The binder covers a patch of a DUF35 domain-containing protein from Streptomyces, where a pair of strands and the loops around them present a mixture of hydrophobic and charged side chains. Every structure and outcome here is computed, and no affinity has been measured.

Target sequence: MGSGNTWWAGPSGKTEGREALLRMMRRGGEHAEPALVVCRWCGADEFEVVARECFCVGCCLPLGVPNGWEDGFPGQFPWRLEPTAAPLPPATPGPRIRREEVCWCPGGHGVFETAVAYALEDGRVRGLTVGLRCPEDGTMHLYIDDARVVPVPS

Starting minibinder, 69 residues: GVKIIKPPNPEFEGKYKVFIDEKKKEIIVKTEEDVKANIYLLSEKDNIVKYKIILEDKKGNREYIKIEI

Predicted starting complex, target first:
């Protein structure tokens, strides 16, 4: 059980910081090794994070965190994470946010390097972990900690 | 101006419309009955407002839109 909003200081250097992020996420056992993520469309390595999804800053495509098709597990597509994201709101006038699901680091930065780790059971994904590193100050966060992966009914 | 980043998604063609008020830096999203929308304020900094829109149909397909005003 974590605090949910804990951010850790990390090395300011890019290489050392990325290694620290991967180390934070490493679990052993039934878990795949964590890996840094690069956008498959445009090659960007920085993401904006909202509603338990990570979006490439350049092309807006999702990493597929709540949808595993793009992560190379098509036999499990579509999937969702438990607990699920908040329900979609009714339409409202204006652009005001009705709920706060956007991720920012403590320094006020909203763009992250991202690493993903899967918990596997019999070769299938059962769990998902997402780690974030702020490239501006090196702070790190375990944004999604072994969330349960469940199928979406067709 | 207005910058819109939207990957192509033919599943959602004609199923929603985004209305942008450039002066107020506000948006409204209207959808067909079976399409749900979430609107998130990503940032409001340096006189630029950034929004993320996530659309979902009844089959679970999603479309993602980023708007900077």
């Amino acid at each position: 059980m974590g605090s949910g909003n804990t951010w850790w200081a990390g090395p300011s250097g890019k290489t050392e910081g990325r290694e620290a992020l991967l180390r934070m996420m490493r679990r052993g056992g039934e878990h795949a090794e964590p890996a840094l993520v690069v956008c498959r469309w445009c090659g960007a390595d920085e993401f904006e994070v909202v509603a338990r999804e990570c979006f490439c800053v350049g092309c807006c495509l999702p990493l597929g965190v709540p949808n595993g098709w793009e992560d190379g597990f098509p036999g499990q597509f579509p999937w969702r994470l438990e607990p699920t994201a908040a329900p979609l709101p009714p339409a409202t006038p204006g652009p005001r946010i009705r709920r706060e699901e956007v991720c920012w680091c403590p320094g006020g930065h909203g763009v992250f390097e991202t690493a993903v780790a899967y918990a596997l059971e019999d070769g299938r994904v059962r769990g998902l972990t997402v780690g974030l590193r702020c490239p501006e100050d090196g702070t790190m966060h375990l944004y999604i900690d072994d969330a349960r992966v469940v199928p979406v009914p067709s | 101006g207005v910058k819109i980043i939207k990957p192509p998604n033919p599943e959602f063609e004609g199923k929603y419309k985004v209305f942008i008020d450039e002066k107020k830096k506000e948006i409204i999203v209207k959808t067909e009955e079976d399409v749900k929308a979430n609107i998130y304020l990503l940032s409001e900094k340096d006189n630029i407002v950034k929004y993320k829109i996530i659309l979902e149909d009844k089959k679970g397909n999603r479309e993602y839109i980023k708007i900077e005003i």

Each mutant carries one edit to the binder and is compared with the parent, the best design up to that point.

## Mutant 1: R62G

Binder R62, on strand 6, forms a salt bridge with target E53. As a variant of the parent, R62G is predicted to be a much weaker binder. It has no reliable docked position, probably because glycine both removes the charge pair and loosens the strand.

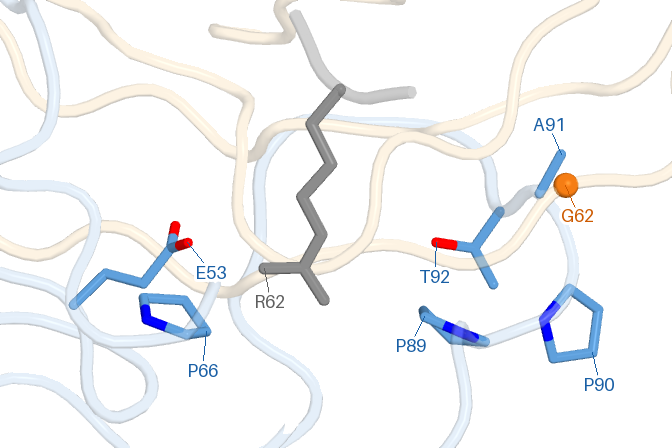
R62G laid onto the parent's pose near target E53, with the old side chain gray, the new residue orange and target residues blue. Here and below, any dashes link polar atoms that lie close in one sampled model; the description keeps to bonds found in a majority of the models.

## Mutant 2: I54N

On strand 5, binder I54 rests against target F55. Against the parent, I54N likely loses on binding by a wide margin. Its placement is uncertain, but a polar amide is presumably a poor partner for that aromatic ring.

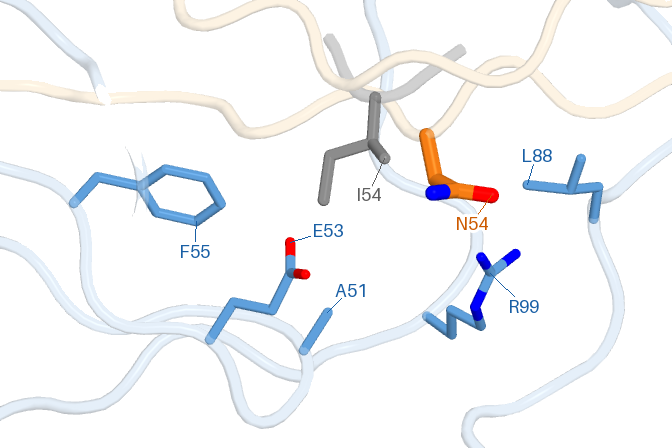
I54N laid onto the parent's pose, beside target A51, E53 and F55.

## Mutant 3: K52W

Binder K52, also on strand 5, lies against target F55 and C60. K52W seems to diminish predicted affinity sharply. No convincing complex emerges; a rigid indole may not fit where a slender, flexible lysine does.

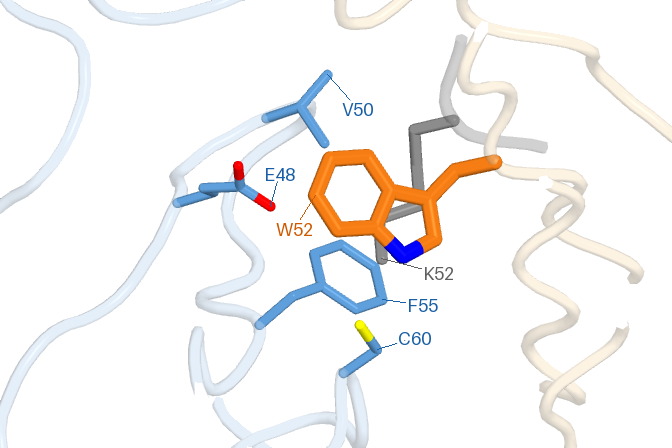
K52W with target E48, V50, F55 and C60.

## Mutant 4: K66I

From strand 6, binder K66 makes a salt bridge with target E48 and a hydrogen bond to the backbone of target V57. Benchmarked against the parent, the K66I variant ranks far lower for predicted binding. The model cannot place it confidently, plausibly because isoleucine can make neither interaction.

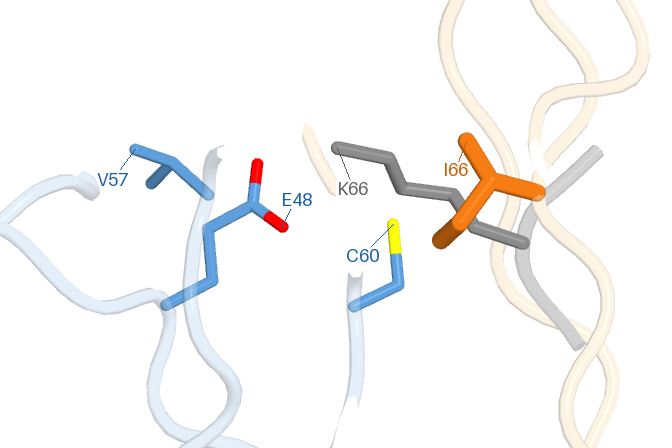
K66I with target E48, V57 and C60.

## Mutant 5: L41D

Binder L41, on strand 4, touches target I97. L41D is predicted to be a much stronger binder, and it becomes the parent.

The aspartate lies against target R99 and forms a salt bridge with it, while its backbone hydrogen-bonds to that of target R98. Its neighbours engage too: binder L42 meets target E48, S43 makes a backbone hydrogen bond to target R99, and E44 reaches target H109, although Y40 lets go of target E101. The short acid appears to seat this whole stretch against the target's arginine-rich loop.

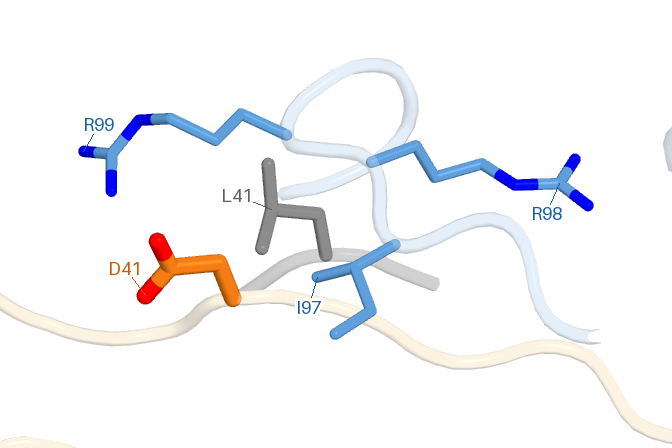
L41D with target I97, R98 and R99.

## Mutant 6: K50I

In the new parent, binder K50 on strand 5 pairs with target E48. K50I likely loses heavily on binding. The isoleucine finds no lasting partner, and a new contact between binder E44 and target W104 apparently cannot replace the salt bridge.

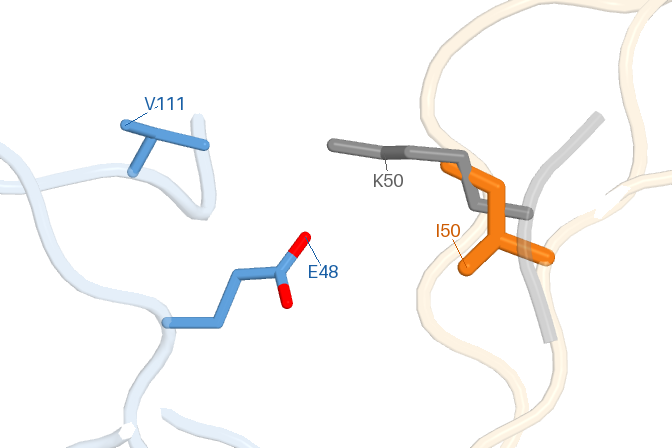
K50I with target E48 and V111.

## Mutant 7: D41K

Binder D41 holds the backbone of target R98 and the side chain of R99. D41K seems to diminish modelled affinity greatly. Lysine still touches R99, but now sets positive charge against positive charge. Binder S43 and E44 lose their holds on target R99, H109 and G110, suggesting that repulsion shifts the segment, despite new contacts with target L88, E101 and W104.

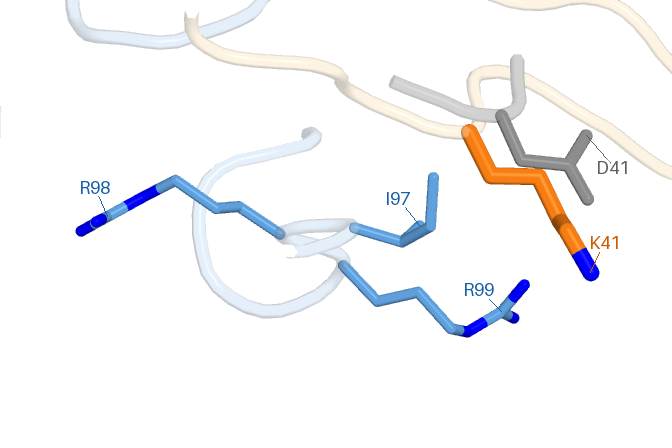
D41K with target I97, R98 and R99.

## Mutant 8: K50E

This edit reverses the charge that binder K50 offers to target E48. The K50E variant ranks below the parent for predicted binding. Two acids now sit close together, and binder I5 slips off target C60. The lost salt bridge could account for both results at position 50, though the contacts do not explain why glutamate costs less than isoleucine.

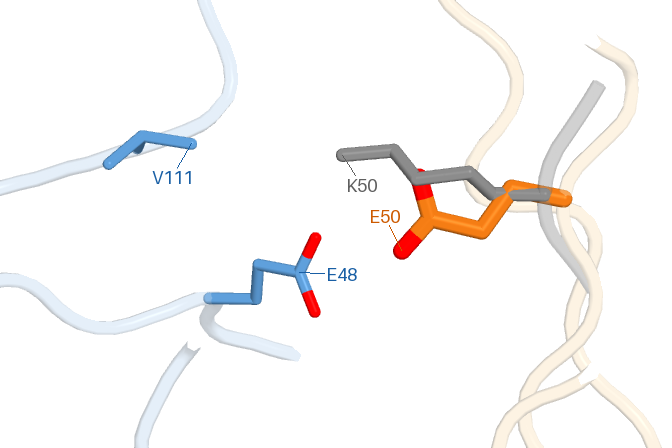
K50E with target E48 and V111.

## Mutant 9: D41Q

Here a neutral amide replaces binder D41, the partner of target R98 and R99. As a variant of the parent, D41Q is predicted to be a weaker binder. Glutamine touches target I97 instead, much as the original leucine did, and the binder's S43 bond to target R99 and E44 contact with target H109 disappear. Being polar is apparently not enough here.

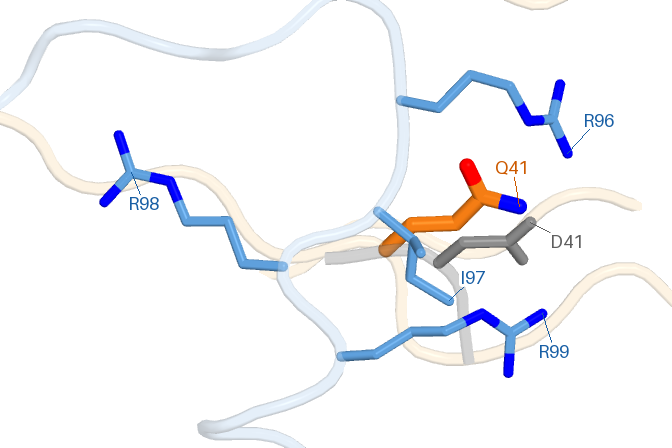
D41Q with target R96, I97, R98 and R99.

## Mutant 10: L42Q

Binder L42, in the loop after strand 4, nestles against target E48 and V102. Against the parent, L42Q likely loses on binding. Glutamine keeps only V102, while binder K52 picks up a salt bridge to target E48. Leucine's nonpolar reach probably fills this space better.

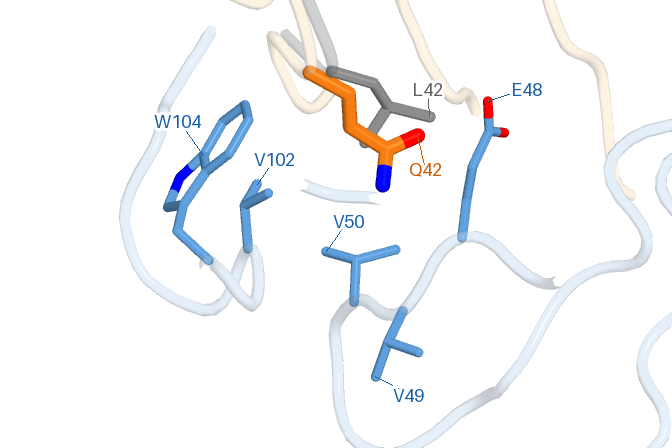
L42Q with target E48, V50, V102 and W104.

## Mutant 11: Y40N

The ring of binder Y40, on strand 4, contacts target V50, R98 and V102. Y40N seems to cut predicted affinity severely. There is no dependable pose to inspect, but asparagine is probably too small and polar to span those residues.

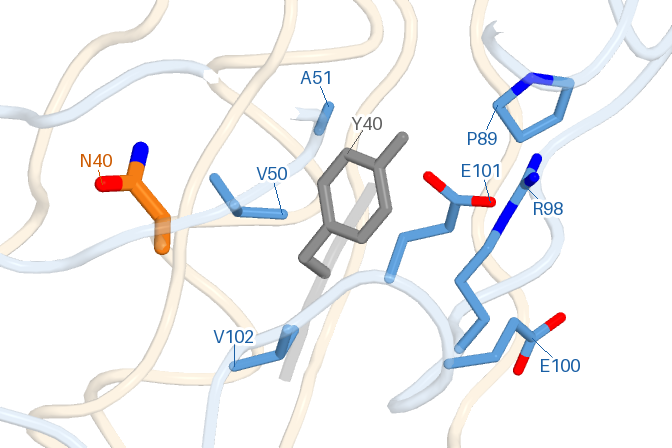
Y40N laid onto the parent's pose, near target V50, R98, E101 and V102.

## Mutant 12: D41E

This edit adds one methylene to binder D41, which engages target R98 and R99. Benchmarked against the parent, the D41E variant ranks far lower for predicted binding.

Glutamate keeps both the backbone bond and the salt bridge. Yet binder S43 loses target R99, E44 loses target H109, and P7 leaves target L61. Lysine and glutamine cost those same S43 and E44 contacts, so I infer that aspartate's length matters along with its charge.

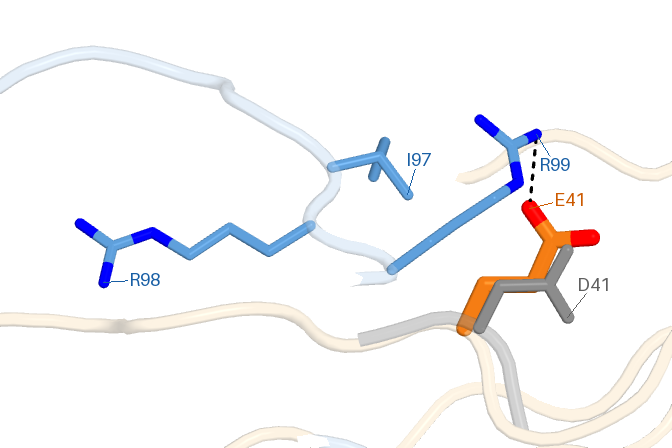
D41E with target I97, R98 and R99.

## Mutant 13: S43A

Binder S43, in the loop, makes a backbone hydrogen bond to target R99. S43A is predicted to be a much weaker binder than the parent. Alanine only grazes target W104, the bond is gone, and binder L42 parts from target E48. Serine may help set the loop's shape.

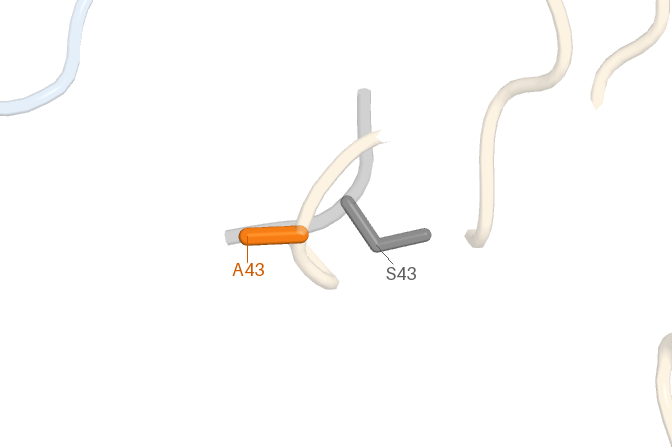
S43A, with the parent laid onto the new pose and no target residue close enough to draw.

## Mutant 14: K66P

In this parent, binder K66 bonds to target E48 and V57 and also leans on target C60. K66P likely loses on binding by a long way. Only its C60 contact survives, and binder P7 comes away from target L61. Like isoleucine, proline lacks the amine needed for the polar interactions, and it may also distort strand 6.

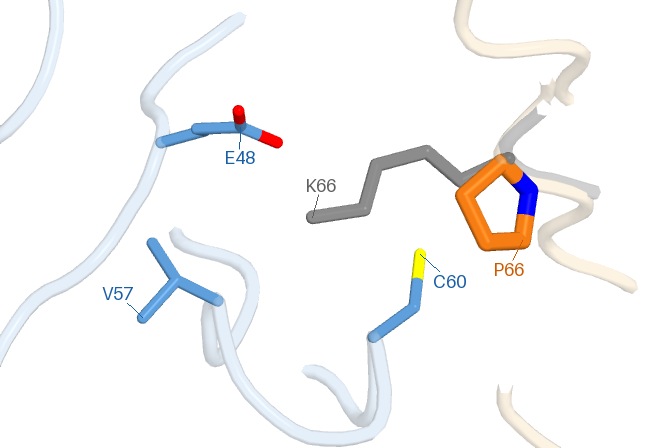
K66P with target E48, V57 and C60.

## Mutant 15: I5T

Binder I5, on strand 1, sits against target C59 and C60. I5T seems to enhance predicted affinity, and the new parent carries it along with L41D. Threonine touches both cysteines, while binder K66 drops its contact with target C60. A smaller, more polar β-branched residue may suit this spot, but the contacts do not explain the gain.

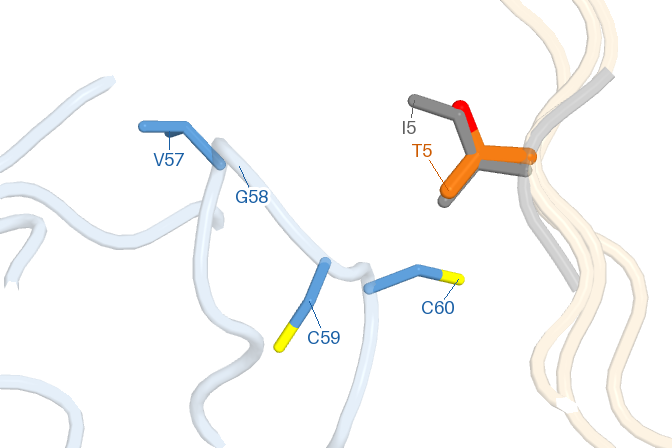
I5T with target V57, G58, C59 and C60.

## Mutant 16: S43H

This edit puts a ring at binder S43, whose link to target R99 is a backbone hydrogen bond. The S43H variant ranks far below the parent for predicted binding. That bond persists, though binder K52 loses its own to the backbone of target C60. The R99 bond alone therefore cannot explain why serine outperforms both alanine and histidine; the loop may need something both small and polar.

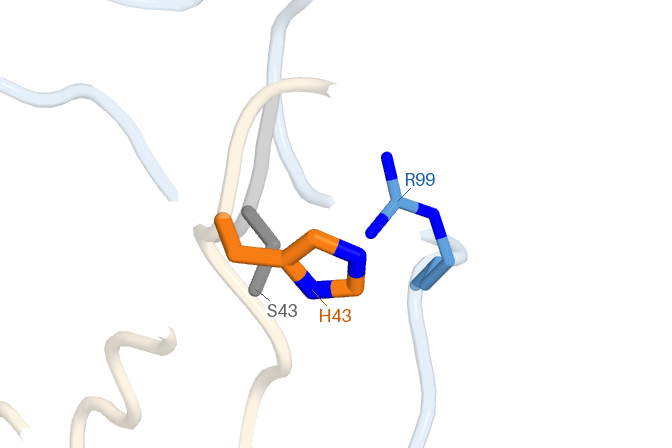
S43H with target R99.

## Mutant 17: L42V

This edit shortens binder L42, which spans target E48 and V102. As a variant of the parent, L42V is predicted to be a much weaker binder. Valine touches target V102 and W104 but, like glutamine, misses E48. Binder S43 and E44 also release target R99 and H109, so leucine's shape seems to matter beyond its hydrophobicity.

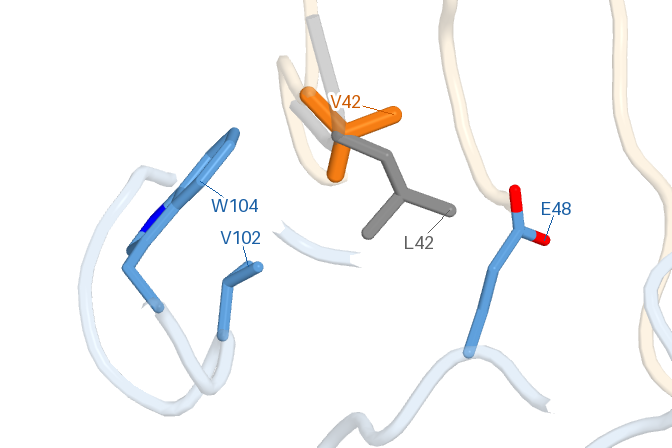
L42V with target E48, V102 and W104.

## Mutant 18: I27L

Binder I27, on strand 3, just brushes target I97. Against the parent, I27L likely loses on binding. Leucine makes no consistent target contact, binder E44 leaves target H109, and binder K52 loses its bond to target C60. The effect may be indirect, through the binder's own packing.

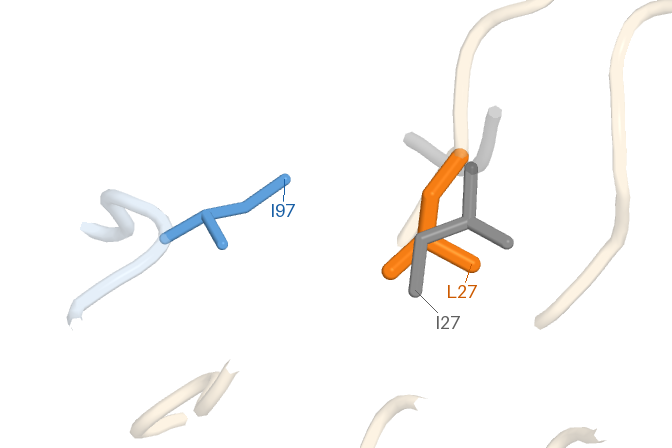
I27L with target I97.

## Mutant 19: Y64F

Binder Y64, on strand 6, lies against target F55 and P62; its original hydrogen bond to target E53 is absent in this parent. Y64F seems to enhance modelled affinity, and it is kept. Phenylalanine holds both contacts and adds target L61. Shedding a hydroxyl with no target partner probably lets the ring settle into this hydrophobic patch.

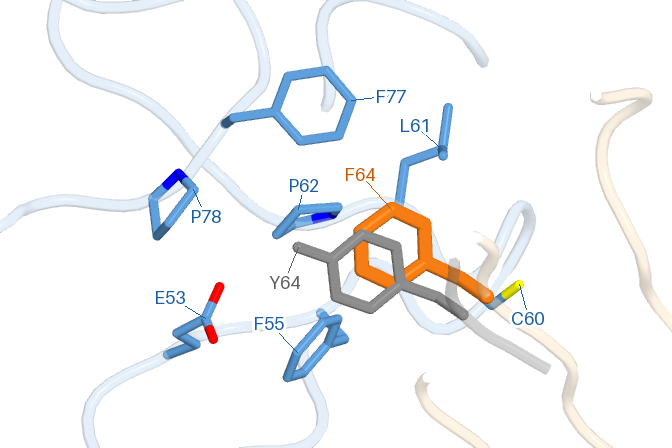
Y64F with target E53, F55, L61 and P62.

## What the target wants

The best design combines I5T, L41D and Y64F. It ranks far above the start for predicted binding, with a confidently modelled interface.

Final sequence: GVKITKPPNPEFEGKYKVFIDEKKKEIIVKTEEDVKANIYDLSEKDNIVKYKIILEDKKGNREFIKIEI

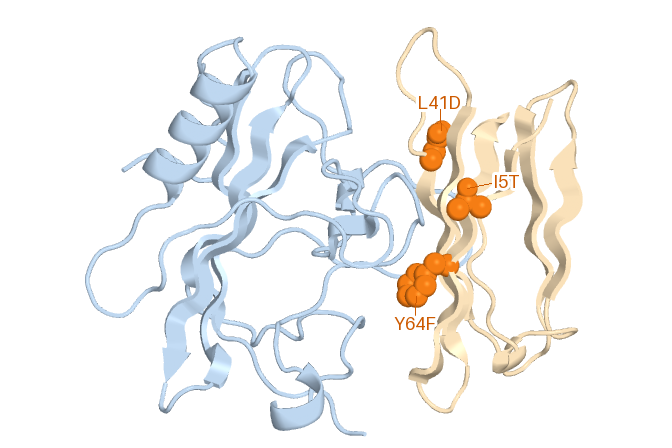
The final complex, with the target pale blue, the binder pale orange and the changed side chains as orange spheres.

Along the target's R98–R99 loop, the predictions favor aspartate at binder position 41, followed by leucine and serine, with Y40 lying across target V50 and V102. Around target F55, L61 and P62, they favor isoleucine at binder position 54, phenylalanine at 64 and the flexible lysine at 52. The target's acids call for positive partners: binder K50 and K66 for E48, and binder R62 for E53. Beside target C59 and C60, threonine is preferred to isoleucine at binder position 5.

The predictions argue against stripping those positive charges, placing a like charge beside target E48 or R99, putting small polar residues at binder positions 40 or 54, and crowding position 52. Even conservative swaps deserve caution: D41E, L42V and I27L all lower predicted binding, suggesting that this surface reads side-chain shape as closely as chemistry.